Nanobody design against a HybE family chaperone

The target was a HybE family [NiFe] hydrogenase assembly chaperone from Marinobacterium.

Target sequence: MTEQDSAAEILQVYREATARMAGLPMYNPALEPAMFGWQQLDGAQVGILILPWCLNLVWRPDESGLMPPKGESCVLSLASGEYEGIVAYNESVGHYGSASLLSDTRGLQSQADAQSLAAEIAALIFTAPQPSTDKDSAAPDAAAQAENPRRRELFRRMLGASQGK

Starting nanobody, numbered sequentially along the chain: QVQLQESGGGLVQAGGSLRLSCAASGSVSGIYTMGWYRQAPGKQRELVAVIVNTEPIYADSVKGRFTISRDNAKNTVYLQMDSLRPEDTAVYYCNAVLPTDPYNVYWGQGTQVTVSS

In silico complex, binder last:
């Protein structure tokens, strides 16, 4: 199975889930299912799944037979740290991991907002924290993020939810 | 596999009260939303009340009369129904949503609420 086929299979499962979710209060009709940043990493294919009701980190290990049963915890090790998720299952995809990155999308006003947020999350989670010195810890990127209250609030909520599960 | 067990329905006089309960069992990790919908004969199923994480959301027709609450430790949602009216007569269905699950929406079998005039 190629990287493109694997992401497309997962995405199709959640397109079908949209019919069950449409009309429920948590559903954001400004969004549509999309996969962001799908890539092969050491031991797994990984990406960010954008849905009208959440943003999830999803992954398929290269050896899917090693996943725990559906509903149990699983862990993905990334350059930024470890992410605990839950094992999901679908007949077309098999077992895969899913972890919540954002549990309420109703504050996002467009697909472009969702794509932009996914890009910012990807930059956080797929790169190692840089080794810091006192000079490097005053980097302008941190100051720029602190000066945007909406962006800072989204990151604070997201990082807290990811760390707390 | 999530199973939803409803209880508390029945027959009540107009102006009376009922309390519905719904307990979730099985693979309950990740339940984000729980709540209640209802379906009267010949009508479509409609929202009554849900809790999205910690935020309650009510249909306009029940605001001020119904109160939803949730006990996360028991994975149980409750619906306190006060000042009941004959138009509240319906089958009440428990609902749970697990946003990370590809089969992400679960329904109970329903409990009948009948309000006599």

All structures and binding effects described here were computed, and only experiments could confirm them.

The first step, Tyr32 to Phe in the binder's CDR1, was predicted to be neutral. Tyrosine had rested against the target's Ser103 and hydrogen-bonded to its backbone. Phenylalanine kept only the packing, suggesting that the hydroxyl added little. The starting design remained the parent, the best so far and the basis for the next replacement.

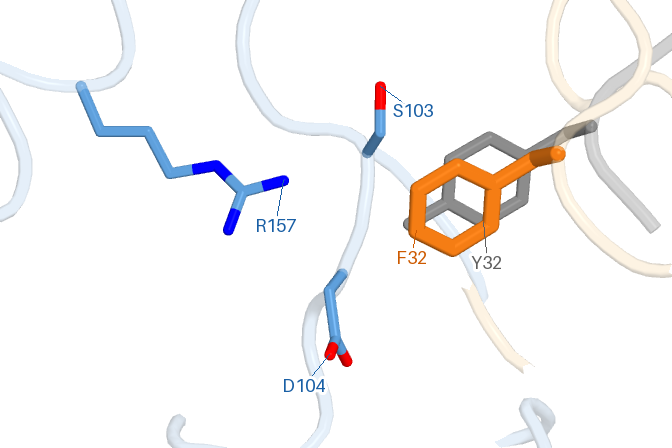
Tyr32 to Phe, with the old side chain gray, the new one orange, and target residues Ser103, Asp104 and Arg157 blue. In every panel, a dashed line is a polar contact in that particular model; only those that persist from model to model count as bonds in the text.

Next came Thr100 to Leu in CDR3, and predicted affinity was higher. Both residues made a backbone hydrogen bond to the target's Tyr14, but threonine packed only against target Ser98, whereas leucine also reached Asn56, Ala99 and Ser100. The longer nonpolar side chain probably covered this surface better. This design became the parent.

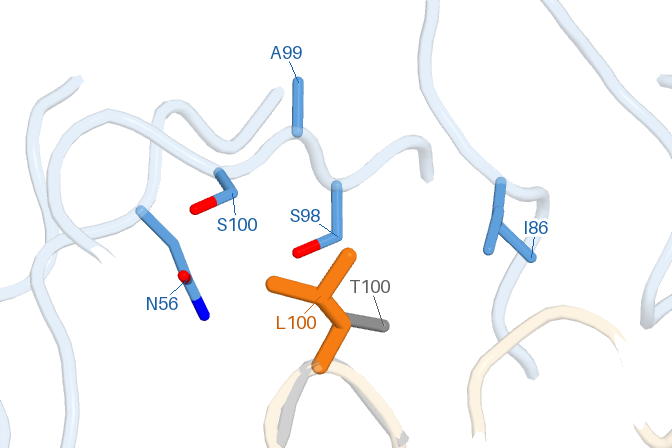
Thr100 to Leu, with target Asn56, Ile86, Ser98, Ala99 and Ser100.

Pairing Pro102 to Asp with Asn104 to Gln, both in CDR3, was predicted to be neutral. Aspartate kept proline's contacts with target Val13 and Arg20 and added a hydrogen bond to Asn90. Glutamine still bonded to target Arg20 but lost asparagine's packing on Met21. The binder shifted, gains and losses perhaps cancelled, and the parent stayed.

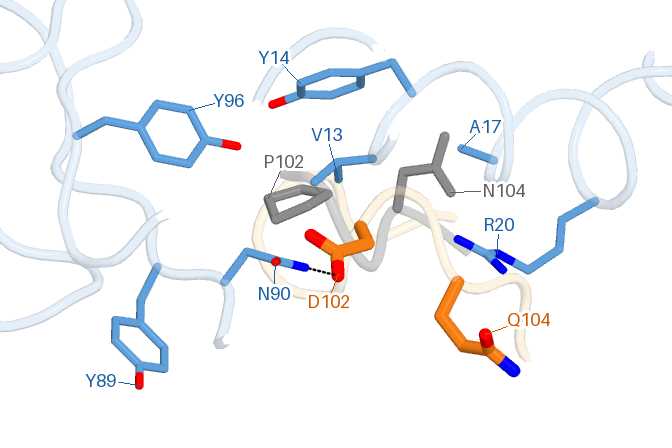
Pro102 to Asp and Asn104 to Gln, with target Val13, Ala17, Arg20 and Asn90.

Pro102 to Gly alone lowered predicted affinity. The backbone bond to target Arg20 survived, but without the proline ring the contact with Val13 disappeared. As the binder moved, its Tyr32 met the target's Trp53, while its Tyr37 left target Leu24 and its Glu55 lost a salt bridge to target Arg106. Here the exchange apparently did not pay.

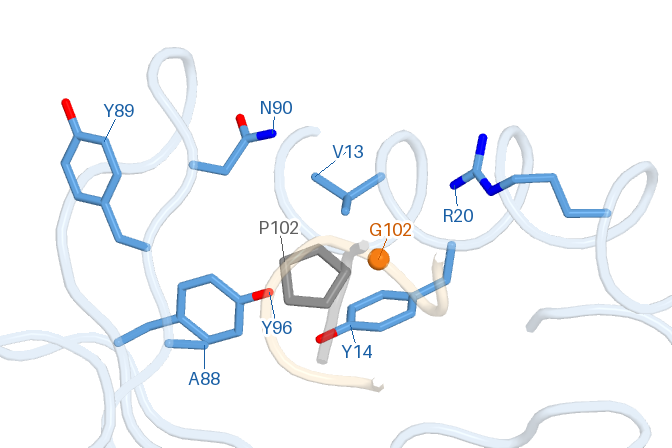
Pro102 to Gly, with target Val13, Tyr14 and Arg20.

Ser29 to Gly in CDR1, together with Pro102 to Arg, was predicted to be strongly deleterious. Position 29 only grazed the target's Gly71 and Ile86, before and after. Arginine kept the contact with target Val13 and formed a salt bridge with Glu16, but the backbone bond to Arg20 vanished and the binder shifted. A new charge pair was no guarantee of improvement.

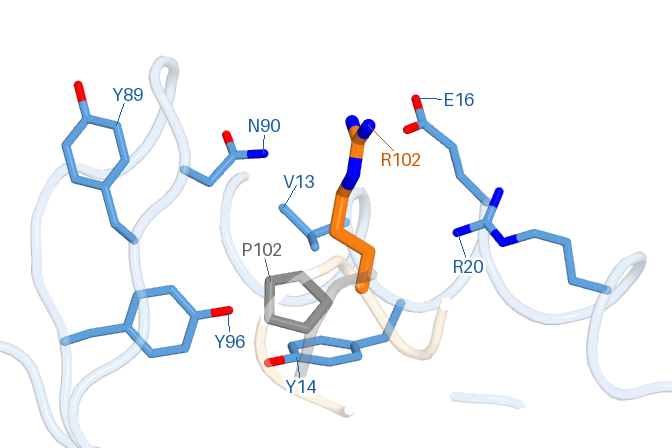
Pro102 to Arg, with target Val13, Glu16 and Arg20.

With Asn104 to Glu, predicted affinity was lower. Asparagine had hydrogen-bonded to the target's Arg20 and leaned on Met21. An acid might seem a natural partner for arginine, yet glutamate found no lasting contact, and the binder moved. This spot seemed to prefer an uncharged amide.

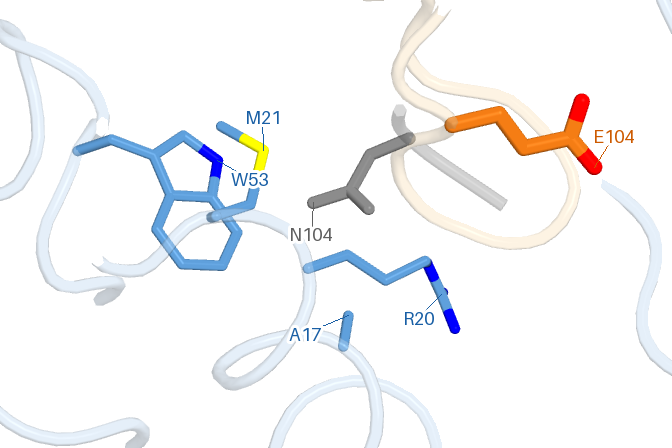
Asn104 to Glu, with target Ala17, Arg20, Met21 and Trp53.

Ile57 to Val in CDR2, combined with Leu100 to Val, gave much lower predicted affinity. Position 57 lost its faint contact with target Pro25 and Arg106. Val100 kept the bond to target Tyr14 and the packing on Ser100, but no longer reached Asn56, Ser98 or Ala99. The binder's salt bridges from Glu55 to target Arg106 and from Asp101 to target Lys70 also broke. Either shortening could have contributed.

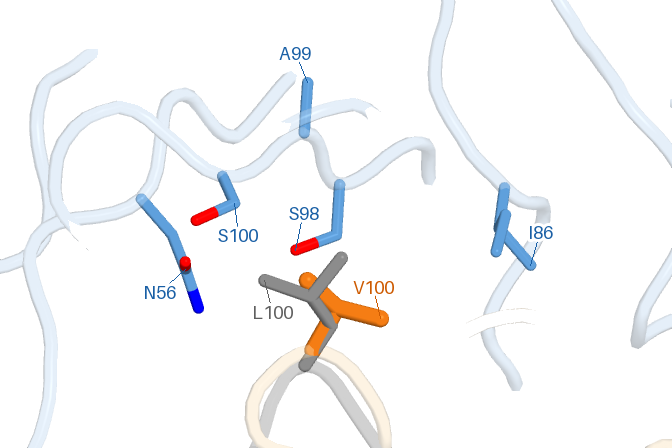
Leu100 to Val, with target Asn56, Ser98, Ala99 and Ser100.

Leu100 to Gly was predicted to be strongly deleterious. No reliable bound arrangement emerged, so there were no new contacts to inspect. Removing the side chain that had covered target Asn56 and Ser98 through Ser100, while loosening the loop, plausibly cost the binder an anchor.

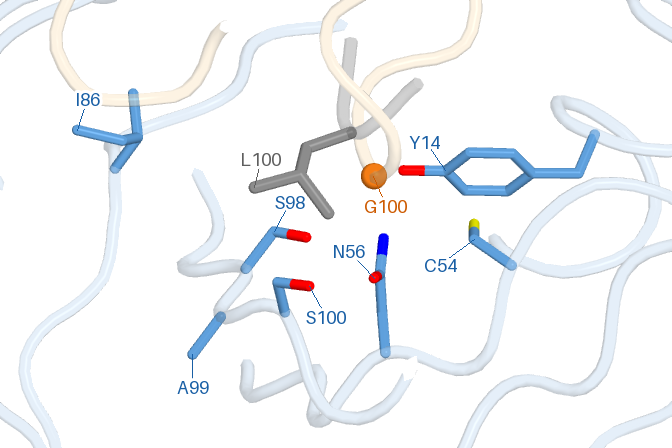
Leu100 to Gly, with target Tyr14, Asn56, Ser98, Ala99 and Ser100.

Gly30 to Arg in CDR1 and Tyr103 to Asp in CDR3 together left predicted affinity about unchanged. Arginine packed against the target's Ile86, which glycine had only brushed. Aspartate gave up tyrosine's hydrogen bond to target Asn90 and hardly reached Arg20 or Lys70. One replacement may have offset the other, and neither was kept.

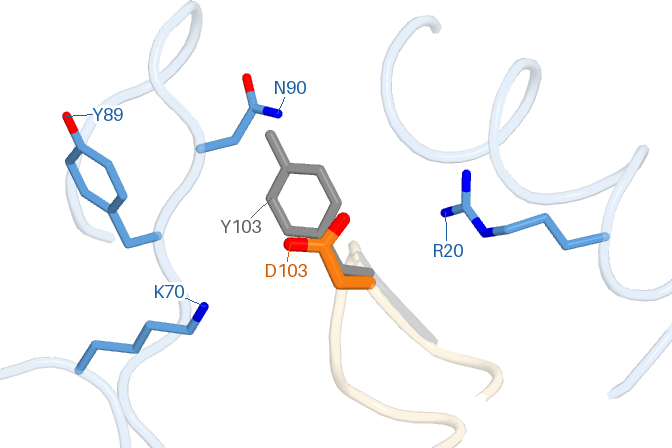
Tyr103 to Asp, with target Arg20, Lys70, Tyr89 and Asn90.

The following step, Pro99 to Ile in CDR3, was also predicted to be neutral. Proline had touched target Met26 and made a backbone bond to Trp53. Isoleucine instead packed against target Trp53, Cys54 and Ser103, with a backbone bond to Asn56. However, the binder's neighboring Leu100 lost its contacts with target Tyr14 and Asn56, which may have erased any gain. The parent was retained.

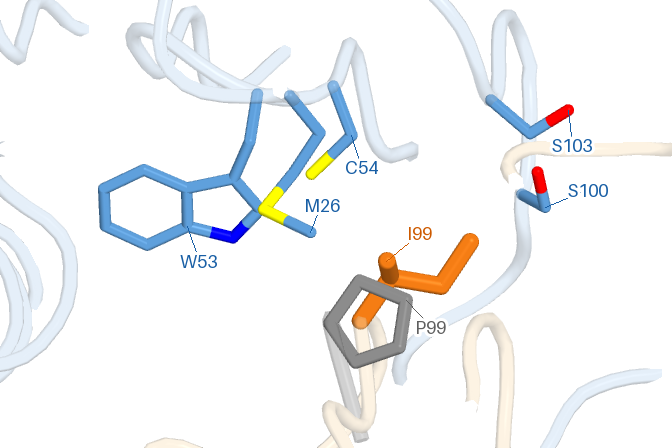
Pro99 to Ile, with target Met26, Trp53, Cys54 and Ser103.

Predicted affinity fell sharply when Asn104 to Asp accompanied Val105 to Gln in CDR3. Aspartate, like glutamate earlier, held no steady contact. Valine had nestled against the target's Arg20, Met21 and Leu24, whereas glutamine just skimmed Leu24, and the binder shifted. Added charge and polarity probably suited this largely greasy patch poorly.

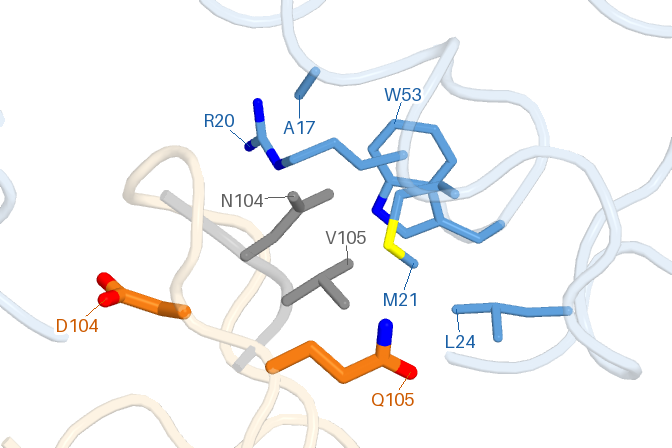
Asn104 to Asp and Val105 to Gln, with target Arg20, Met21 and Leu24.

Val97 to Leu with Asn104 to Thr, both in CDR3, was predicted to be severely deleterious. The complex could not be modelled with confidence. In the parent, Val97 lay against target Met21 and Met26, and Asn104 bonded to target Arg20. Crowding of the methionines or loss of the amide could have been responsible.

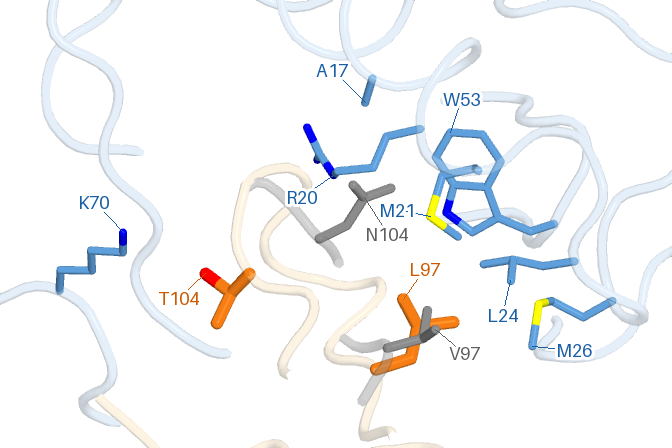
Val97 to Leu and Asn104 to Thr, with target Arg20, Met21 and Met26.

For Tyr32 to Phe plus Val105 to Tyr, predicted affinity was far lower. The parent's Tyr32 had touched target Met26 and Ser103, but this variant had no dependable placement. Since Phe32 was tolerated in the starting design, suspicion fell on the bulky ring replacing valine beside target Arg20, Met21 and Leu24, though that replacement was never tried alone.

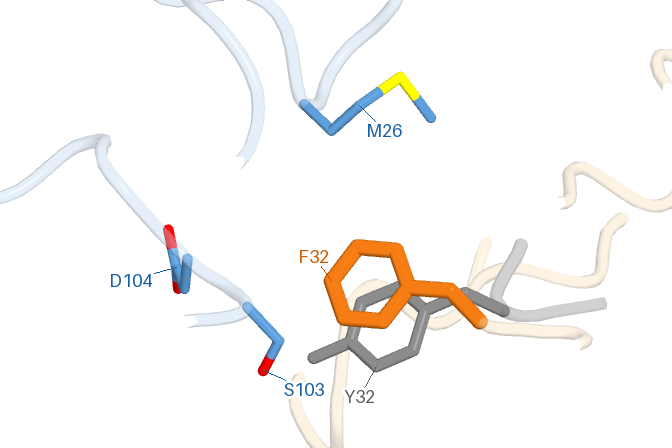
Tyr32 to Phe, with target Met26, Ser103 and Asp104.

Leu100 to Trp was predicted to be neutral. Tryptophan preserved the backbone bond to target Tyr14, but traded leucine's packing partners for target Lys70, Ile86 and Ala88. The large ring seemed to find an equivalent surface nearby, and leucine stayed in the parent.

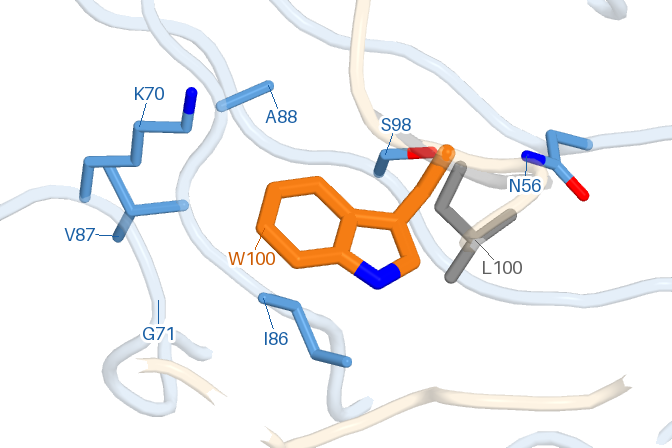
Leu100 to Trp, with target Asn56, Lys70, Ile86, Ala88 and Ser98.

Combining Val97 to Ala with Tyr103 to Trp brought a large drop in predicted affinity. No convincing complex was obtained. Alanine may have been too small to cover target Met21 and Met26, and tryptophan lacked the hydroxyl-bearing ring of the tyrosine that had bonded to target Asn90. Their effects could not be separated.

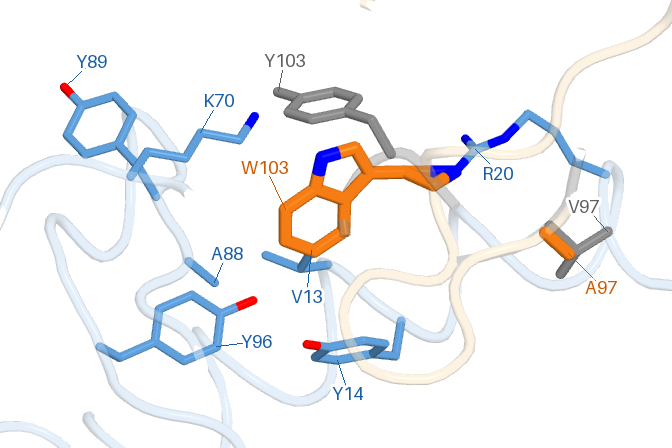
Val97 to Ala and Tyr103 to Trp, with target Tyr14, Arg20, Lys70 and Tyr89.

Tyr32 to Phe together with Pro102 to Gly was predicted to be beneficial. The binder settled differently, with Phe32 leaving target Met26 to pack against Trp53 and Cys54 as well as Ser103. Gly102 lost target Val13 but kept the backbone bond to Arg20. The binder's Tyr103 now lay among target Tyr14, Met21, Leu51 and Trp53, and its Ile57 packed on target Pro25 and Arg106, although its Glu55 lost the salt bridge.

Gly102 alone had been predicted to be deleterious in this same parent, and Phe32 neutral in the starting design, so the gain appeared to depend on the combination. Perhaps glycine let the loop rearrange while the less polar ring at 32 suited the resulting fit. This design became the parent.

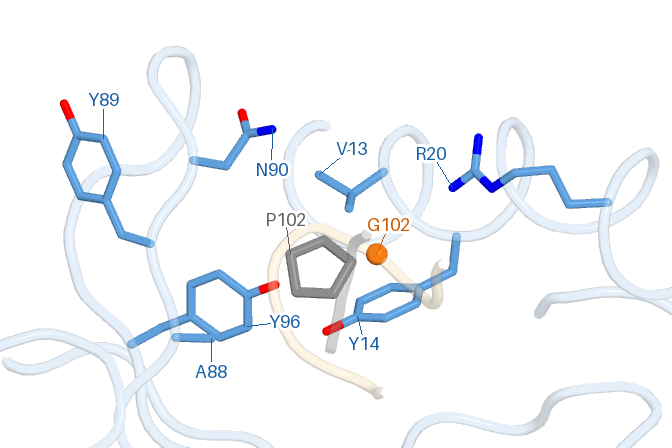
Pro102 to Gly, with target Val13, Tyr14, Arg20 and Asn90.

Thr33 to Val in CDR1, with Pro99 to Ser, made predicted affinity much lower. Valine touched target Met26 just as threonine had. Proline had no stable contact in this parent, and serine scarcely met target Met21, so these contacts explained little. The binder did shift, separating its Ser29, Phe32 and Ile57 from target Gly71, Cys54 and Pro25, respectively. The proline may have been supporting the loop's shape.

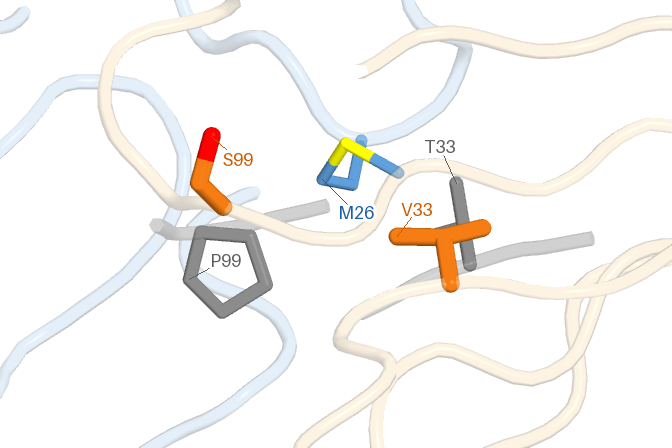
Thr33 to Val and Pro99 to Ser, with target Met26.

Glu55 to Asp in CDR2, alongside Tyr103 to Arg, was predicted to be highly deleterious. The variant could not be placed reliably. Glu55 had been only marginally near target Arg106 and Arg157, whereas Tyr103 had sat in a hydrophobic pocket, bonding to target Asn56 and, through its own backbone, to Arg20. Putting a charge into that pocket was the likelier cause, though it was not isolated.

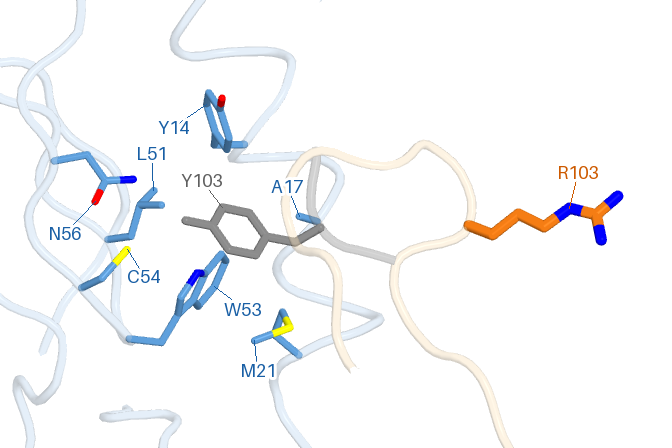
Tyr103 to Arg, laid onto the parent's pose, with target Tyr14, Met21, Leu51, Trp53 and Asn56.

The best design overall carried Tyr32 to Phe, Thr100 to Leu and Pro102 to Gly. Its interface was modelled with confidence, and its predicted affinity was far higher than at the start.

Final sequence: QVQLQESGGGLVQAGGSLRLSCAASGSVSGIFTMGWYRQAPGKQRELVAVIVNTEPIYADSVKGRFTISRDNAKNTVYLQMDSLRPEDTAVYYCNAVLPLDGYNVYWGQGTQVTVSS

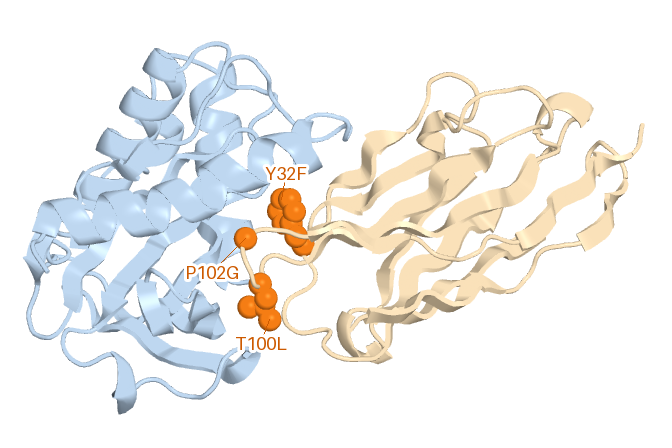
The final complex, with the target pale blue, the binder pale orange, and side chains differing from the start as orange spheres.

Taken together, the predictions favored an interface led by CDR3. They favored a sizeable nonpolar residue at binder position 100, where leucine ended up against target Ala88, and Phe32 against target Trp53 and Cys54 in partnership with Gly102. In that arrangement, the binder's aromatic Tyr103 filled the pocket of target Tyr14, Met21, Leu51 and Trp53, its Asp101 paired with target Lys70, and its Gly102 backbone and uncharged Asn104 bonded to target Arg20. Compact valines at 97 and 105 covered target Met21 and Arg20, while the binder's Thr33, Leu47, Val50, Val52 and Ile57 covered target Pro25 and Met26.

The predictions argued against glycine at 100, an acid at 104, and Gly102 without Phe32. Less certainly, because these came in pairs, they discouraged valine at 100, arginine at 102 or 103, serine at 99, and changing the size or polarity of Val97 and Val105.